# Reading the interface of a DUF4304 minibinder

The binder covers a surface of strands, loops and a short stretch of helix, where aromatic and other nonpolar side chains lie among polar and charged ones. This surface belongs to the target, a DUF4304 domain-containing protein from Actinoplanes atraurantiacus.

Target: MISKQVGPALKAAGFKRSSGTFRLRSGDGDAIVLEFQGSGSSGGDLSLFYLNMAASTGGFLRWQATRGFVEAPRLPRTMPSQWWNRLDAAPDFVDAVVPGFPIGRDTWRLTSPKAAKRCGDLLAAALPARILPQIEKILDHYRQIDDALRAGQVVLPPPPSTALGGFHFVKKPDHPYLAWALSESGGSHGG

Starting minibinder, 63 residues: MEEEKFKYRGFDVRLIFSDKGTKIFVKNSKYPGRAPESASAKKVTKEQAREFAKEMVDMMVDN

In silico complex, binder last:
Amino acid sequence: MISKQVGPALKAAGFKRSSGTFRLRSGDGDAIVLEFQGSGSSGGDLSLFYLNMAASTGGFLRWQATRGFVEAPRLPRTMPSQWWNRLDAAPDFVDAVVPGFPIGRDTWRLTSPKAAKRCGDLLAAALPARILPQIEKILDHYRQIDDALRAGQVVLPPPPSTALGGFHFVKKPDHPYLAWALSESGGSHGG
Amino acid sequence: MEEEKFKYRGFDVRLIFSDKGTKIFVKNSKYPGRAPESASAKKVTKEQAREFAKEMVDMMVDN
Repeated sequence: MISKQVGPALKAAGFKRSSGTFRLRSGDGDAIVLEFQGSGSSGGDLSLFYLNMAASTGGFLRWQATRGFVEAPRLPRTMPSQWWNRLDAAPDFVDAVVPGFPIGRDTWRLTSPKAAKRCGDLLAAALPARILPQIEKILDHYRQIDDALRAGQVVLPPPPSTALGGFHFVKKPDHPYLAWALSESGGSHGG
Repeated sequence: MEEEKFKYRGFDVRLIFSDKGTKIFVKNSKYPGRAPESASAKKVTKEQAREFAKEMVDMMVDN
């Protein structure tokens, strides 16, 4: 699935792959990260996975390095990030196990090599055409915040409406990244 | 390898410290499938890892 269908499609969209993680980098060190994460509930002929999605600006990743995540600017992960979610599994691949057992709408289930190929074909088409443009809108939202911070201003517009949903980690005016970024843009001379 | 567990705002937090880095797990049955449940950090102090785990929980509860 990943090597035969998804990998080539994401490479054509500009991603670089490391194992199950794909990173799309842009100008100021910004990153979109897609991670295929195997589930601990996999077994036998059953393969379960999550598709984690994240977006971060270069400024946020440099701030994370000051917090101890020293590789974040070079090798960003899905966490920590400015935005994170898991992609909902497509209806044909959602894990619908047992009544009363907790199931995640975001758990992808592959029951055979044929299912893996169908899933790979679906993702190879959907990720560049439908999913990535929505993540780019989310990243642009954070670029807008960073542009204001470089001008010495905290501007927190509402995040864009997307079908992806997810968690926005920098959304309160007192978030420590905002203060850090302001101090970097303030340019005061020592003294 | 060291392990630390604590509760925070109804979440079970588990930190695993090793020479490969720190793994951070947060879990609560009220937030199945949609919440960030783990993260990895390569070079963080134990205090930084605790604060990041609390940040992950805070973002899920306050979102």

Every complex here is modeled and every outcome predicted, not measured. Each variant is made from the reference, the best design so far, and compared with it. Swaps are always in the binder.

## 1. K42→R and F52→Y

What's the binding verdict on K42→R with F52→Y?

Prediction: Indifferent, with no real change. In helix 1, tyrosine keeps phenylalanine's packing against target F69 and P80 and adds M79. Loop residue 42 only grazes target E71 as lysine and finds no steady partner as arginine.

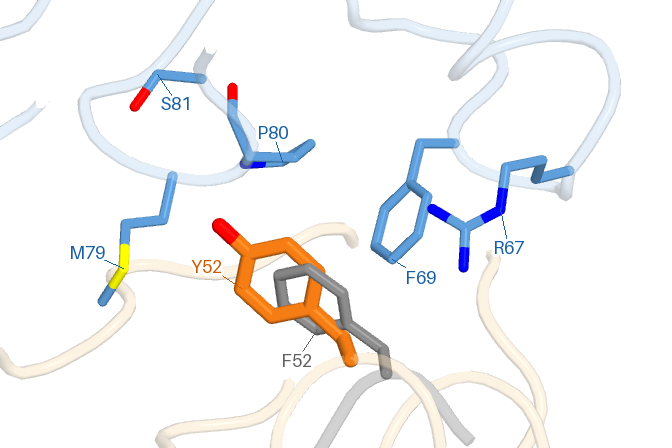
F52→Y near target F69, M79 and P80, with the old side chain gray, the new one orange and target residues blue. Each close-up shows one of several predicted models, with close polar atoms joined by dashes; only those that persist from model to model count as bonds in the text.

## 2. P36→L and M60→I

Would the binder bind better or worse after P36→L and M60→I?

Prediction: Neither, it should be similar. Loop residue 36 keeps target W84 but loses M79, while helix residue 60 draws back from target F167. The thinner packing seems tolerable.

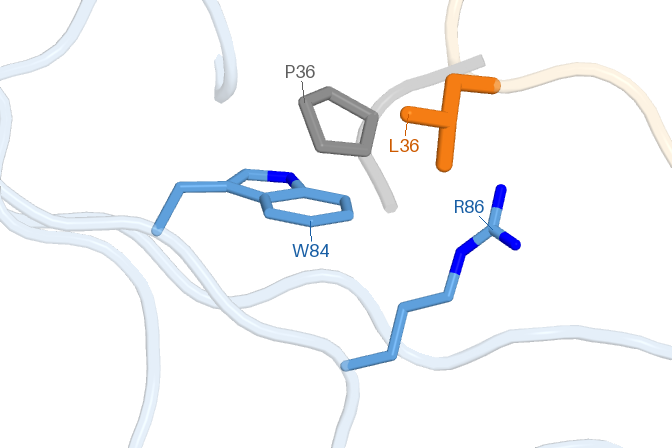
P36→L near target W84 and R86, with the old binder overlaid on the new pose.

## 3. F52→P

After F52→P, how well does this binder bind?

Prediction: Probably about as well as before. Residue 52 still meets target F69 but loses P80. Proline usually strains a helix, and the contacts don't explain this tolerance.

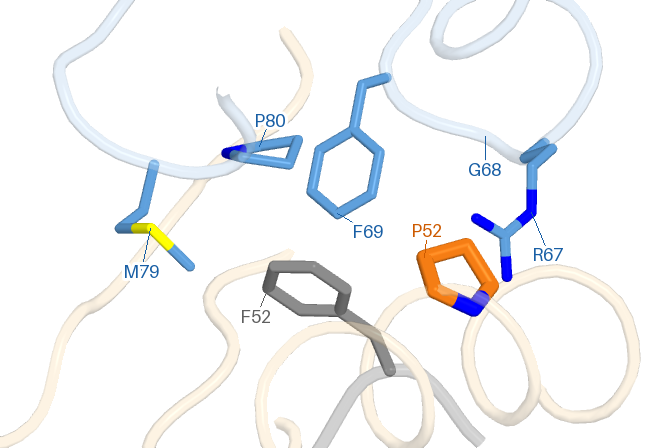
F52→P near target F69, M79 and P80.

## 4. G33→F and R34→Y

What's the binding verdict on G33→F with R34→Y?

Prediction: Indifferent, with binding much the same. Loop residue 34 trades a salt bridge with target D88 for packing against W84 and R86. Residue 33 stays marginal, and binder Y31 reaches target F167. Gains and losses may cancel.

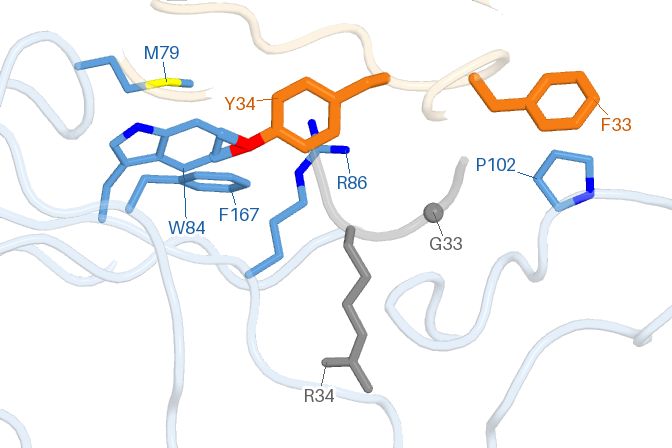
G33→F and R34→Y near target W84, R86 and P102, with the old binder overlaid on the new pose.

## 5. A35→L and E55→D

Would binding be better or worse after A35→L and E55→D?

Prediction: Neither, it should be similar. Loop residue 35, previously in light contact, gains a backbone hydrogen bond to target R86. In helix 1, the shorter acid preserves the salt bridge with target R67 and rests against F169.

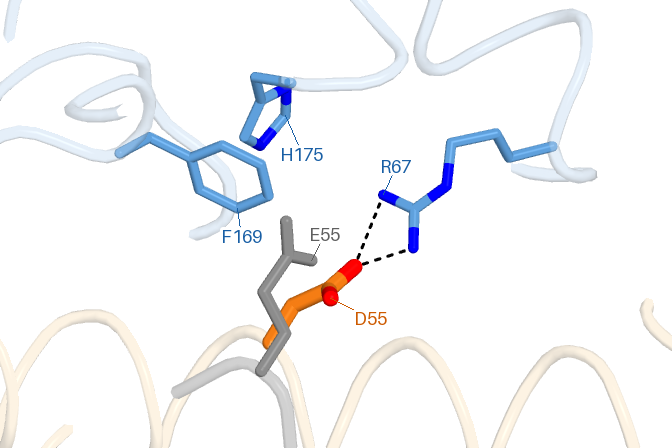
E55→D near target R67 and F169.

## 6. K30→E and K42→S

After K30→E and K42→S, how well does this binder bind?

Prediction: Probably far better than before. Neither loop position makes much contact before or after, but the pose shifts. Binder A35 gains a backbone hydrogen bond to target Y50, and binder R34 pairs with target D106, though close to the like-charged R86. Binder P36 leaves target W84.

Removing two lysines may suit an arginine-bearing surface, but neither swap can be credited alone. This variant becomes the reference.

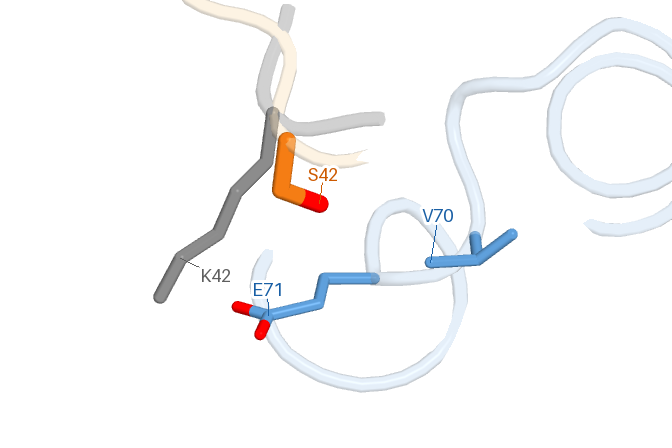
K42→S near target V70 and E71.

## 7. M56→A and D58→Q

What's the binding verdict on M56→A with D58→Q?

Prediction: Unfavorable, with much weaker binding. No reliable complex emerges. In the reference helix, M56 lies against target M79 while D58 only brushes target K171, so lost methionine packing is the likelier cause.

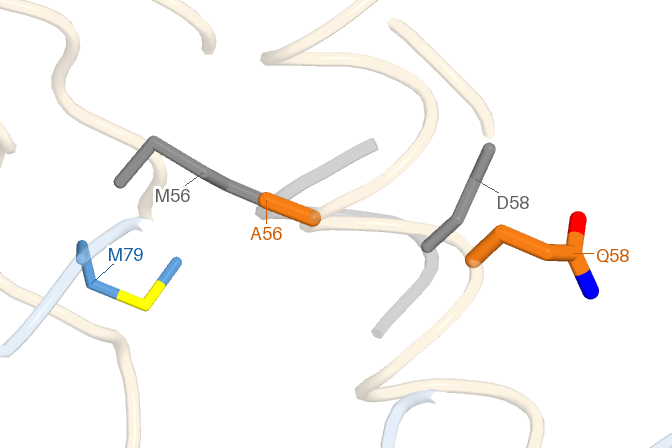
M56→A and D58→Q, shown with target M79.

## 8. F52→K and M56→G

Would binding be better or worse after F52→K and M56→G?

Prediction: Far worse, apparently, and the binder cannot be placed with confidence. The old side chains cover target F69, P80 and M79. Lysine brings charge to that nonpolar patch, while glycine removes packing and may loosen the helix.

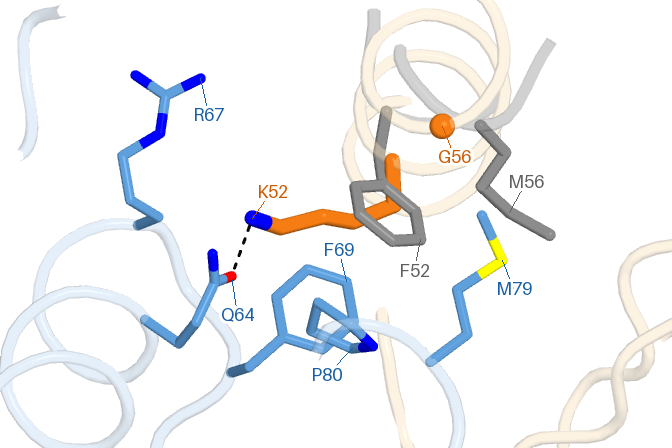
F52→K and M56→G near target F69, M79 and P80.

## 9. S40→A and S42→N

After S40→A and S42→N, how well does this binder bind?

Prediction: Probably less well than before. Residue 40, in strand 4, largely lets go of target R77, and residue 42 remains peripheral. New contacts form elsewhere, including binder V44 with target F69, so the cause is unclear.

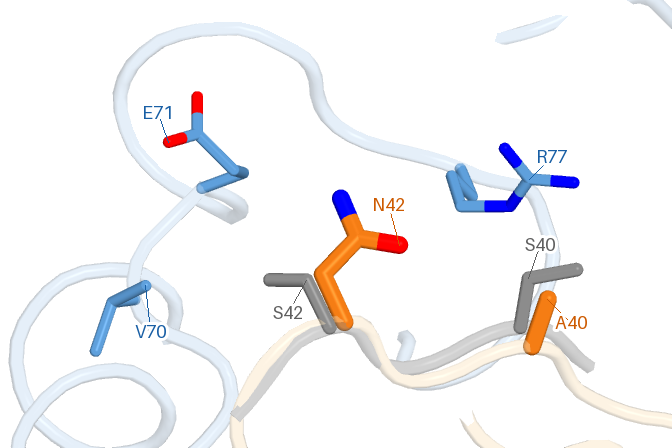
S40→A and S42→N near target V70, E71 and R77.

## 10. E55→R

What's the binding verdict on E55→R?

Prediction: Unfavorable, with much weaker binding and no dependable pose. Binder E55 forms a salt bridge with target R67 and leans on F169. Reversing its charge probably turns attraction into repulsion.

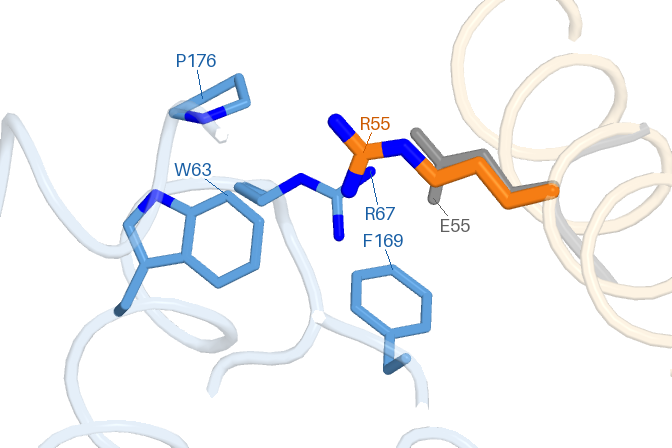
E55→R near target R67 and F169, with the variant overlaid on the earlier pose.

## 11. A35→R

Would the binder bind better or worse after A35→R?

Prediction: Worse, apparently. Arginine keeps packing against target Y50 and adds S39 and G40, but alanine's backbone hydrogen bonds to target Y50 and R86 disappear. The long, charged side chain may displace the loop.

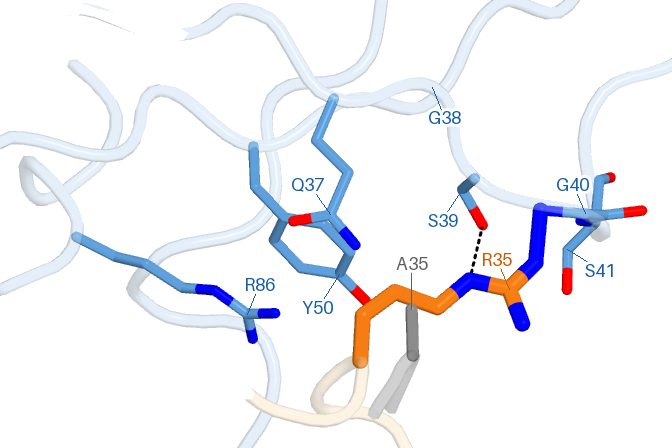
A35→R near target S39, G40, Y50 and R86.

## 12. Y31→L and E37→I

After Y31→L and E37→I, how well does this binder bind?

Prediction: Probably better than before. In strand 4, residue 37 gives up a salt bridge with target R86, keeps W84 and gains M79. Loop residue 31 retains target I103 but loses F101. Binder F52 now reaches target F169, and binder M59 reaches target M79 and W83.

Broader nonpolar packing plausibly outweighs the lost charge pair. Both swaps enter the reference.

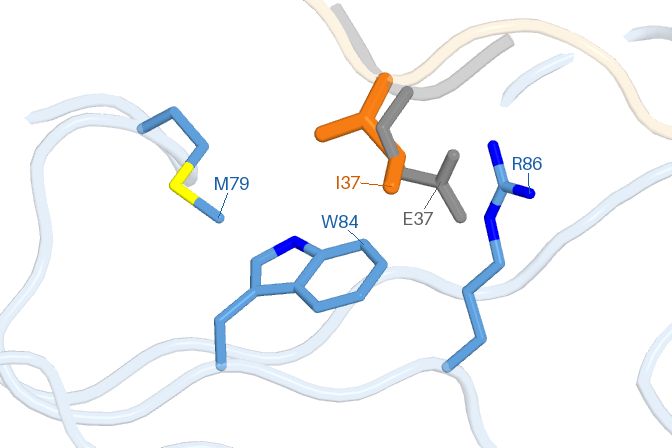
E37→I near target M79, W84 and R86.

## 13. I24→L and K43→T

What's the binding verdict on I24→L with K43→T?

Prediction: Unfavorable, with much weaker binding. Loop residue 43 loses its backbone hydrogen bond with target G68 and most contact with V70. Residue 24, in strand 3, no longer grazes target F69, and binder F52 leaves target F169. Either swap could disturb how the backbone sits.

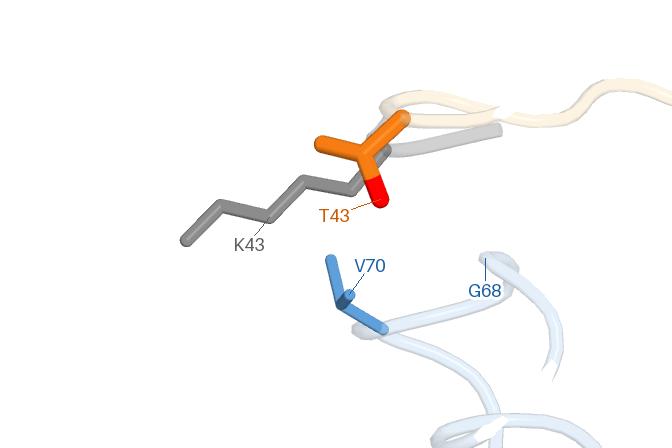
K43→T near target G68 and V70.

## 14. Q48→E and E55→Y

Would binding be better or worse after Q48→E and E55→Y?

Prediction: Far worse, apparently. Tyrosine keeps target F169 and hydrogen-bonds to H175, but the salt bridge to target R67 is gone, a likely cause. Helix residue 48 also loses its faint contact with that arginine, and binder M59 leaves target M79 and W83.

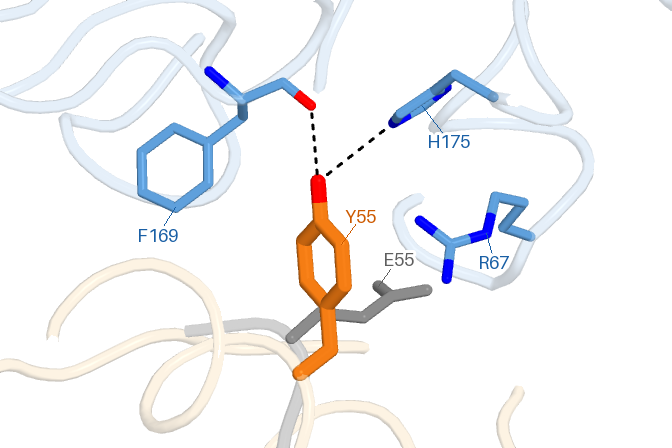
E55→Y near target R67, F169 and H175.

## 15. E55→Q and M60→Q

After E55→Q and M60→Q, how well does this binder bind?

Prediction: Probably far less well, with no trustworthy pose. Neutral glutamine cannot reproduce E55's salt bridge with target R67, and it is a polar substitute for M60 against target F167. Both losses may matter.

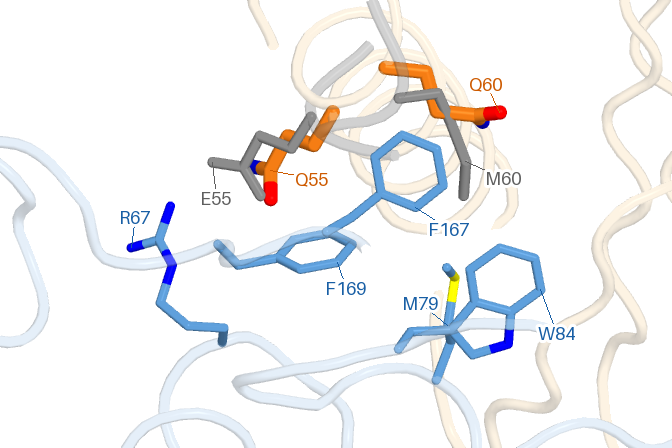
E55→Q and M60→Q near target R67, F167 and F169.

## 16. R34→D

What's the binding verdict on R34→D?

Prediction: Favorable, with stronger binding. Arginine pairs with target D106 and touches I103, but sits near the positive R86. Aspartate instead nestles against target Y50 and hydrogen-bonds to Y50, T107 and the G104 backbone. Binder L31 and P32 also settle against target P102.

This network seems to outweigh having an acid near target D106. The swap joins the reference.

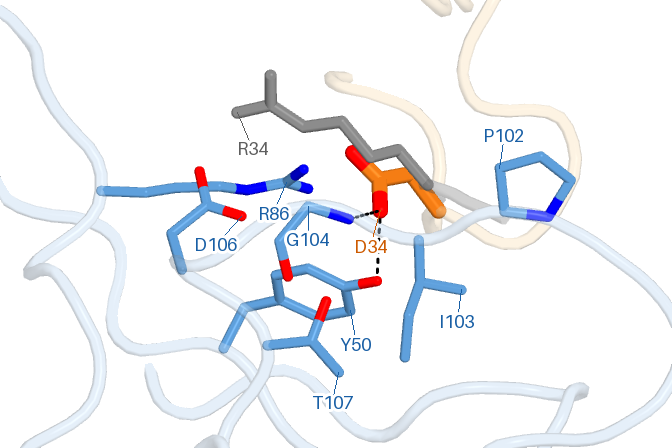
R34→D near target Y50, G104, D106 and T107.

## 17. I37→E and K43→R

Would binding be better or worse after I37→E and K43→R?

Prediction: Far worse, apparently. Residue 37 loses its packing against target M79 and W84, and residue 43 loses its backbone bond with target G68. Binder L31 and P32 also leave target P102. The two swaps' effects cannot be separated.

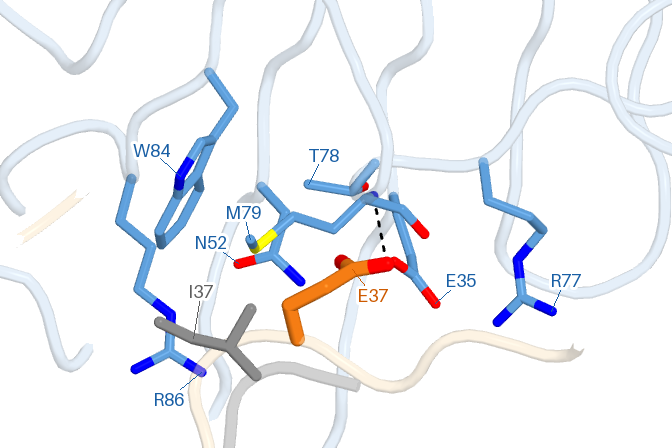
I37→E near target M79, W84 and R86.

## What this target wants

The best design is variant 16, which carries K30→E, Y31→L, R34→D, E37→I and K42→S. Its interface is confidently modeled, and it is predicted to bind far better than the starting design.

Final sequence: MEEEKFKYRGFDVRLIFSDKGTKIFVKNSELPGDAPISASASKVTKEQAREFAKEMVDMMVDN

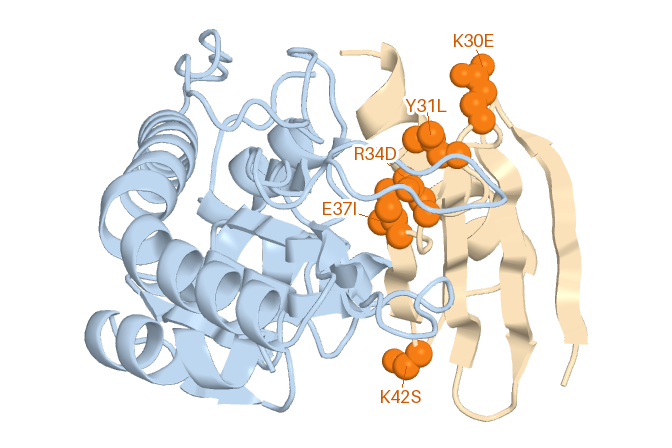
The final complex, with the target pale blue, the binder pale orange and side chains that differ from the start as orange spheres.

On the binder's helix, the predictions favor an acid at 55 facing target R67, with nonpolar side chains around it. Binder M56, M59 and M60 together cover target M79, W83, W84, F167 and F169. Binder F52 meets target F69, though tyrosine and proline are tolerated there in the starting design.

Along the binder's loop and into strand 4, they favor aspartate at 34 for hydrogen bonding and alanine at 35, whose backbone engages target Y50 and R86. Leucine at 31 and isoleucine at 37 are favored as a pair, facing target I103 and the M79/W84 patch respectively. Glutamate at 30 and serine at 42 are also favored together over lysines. Lysine is the safest choice at binder position 43, whose backbone bonds to target G68.

The predictions argue against arginine at binder positions 35 and 55. On the less direct evidence of paired swaps, they also discourage neutralizing 55, shrinking 56 or returning charge to 37.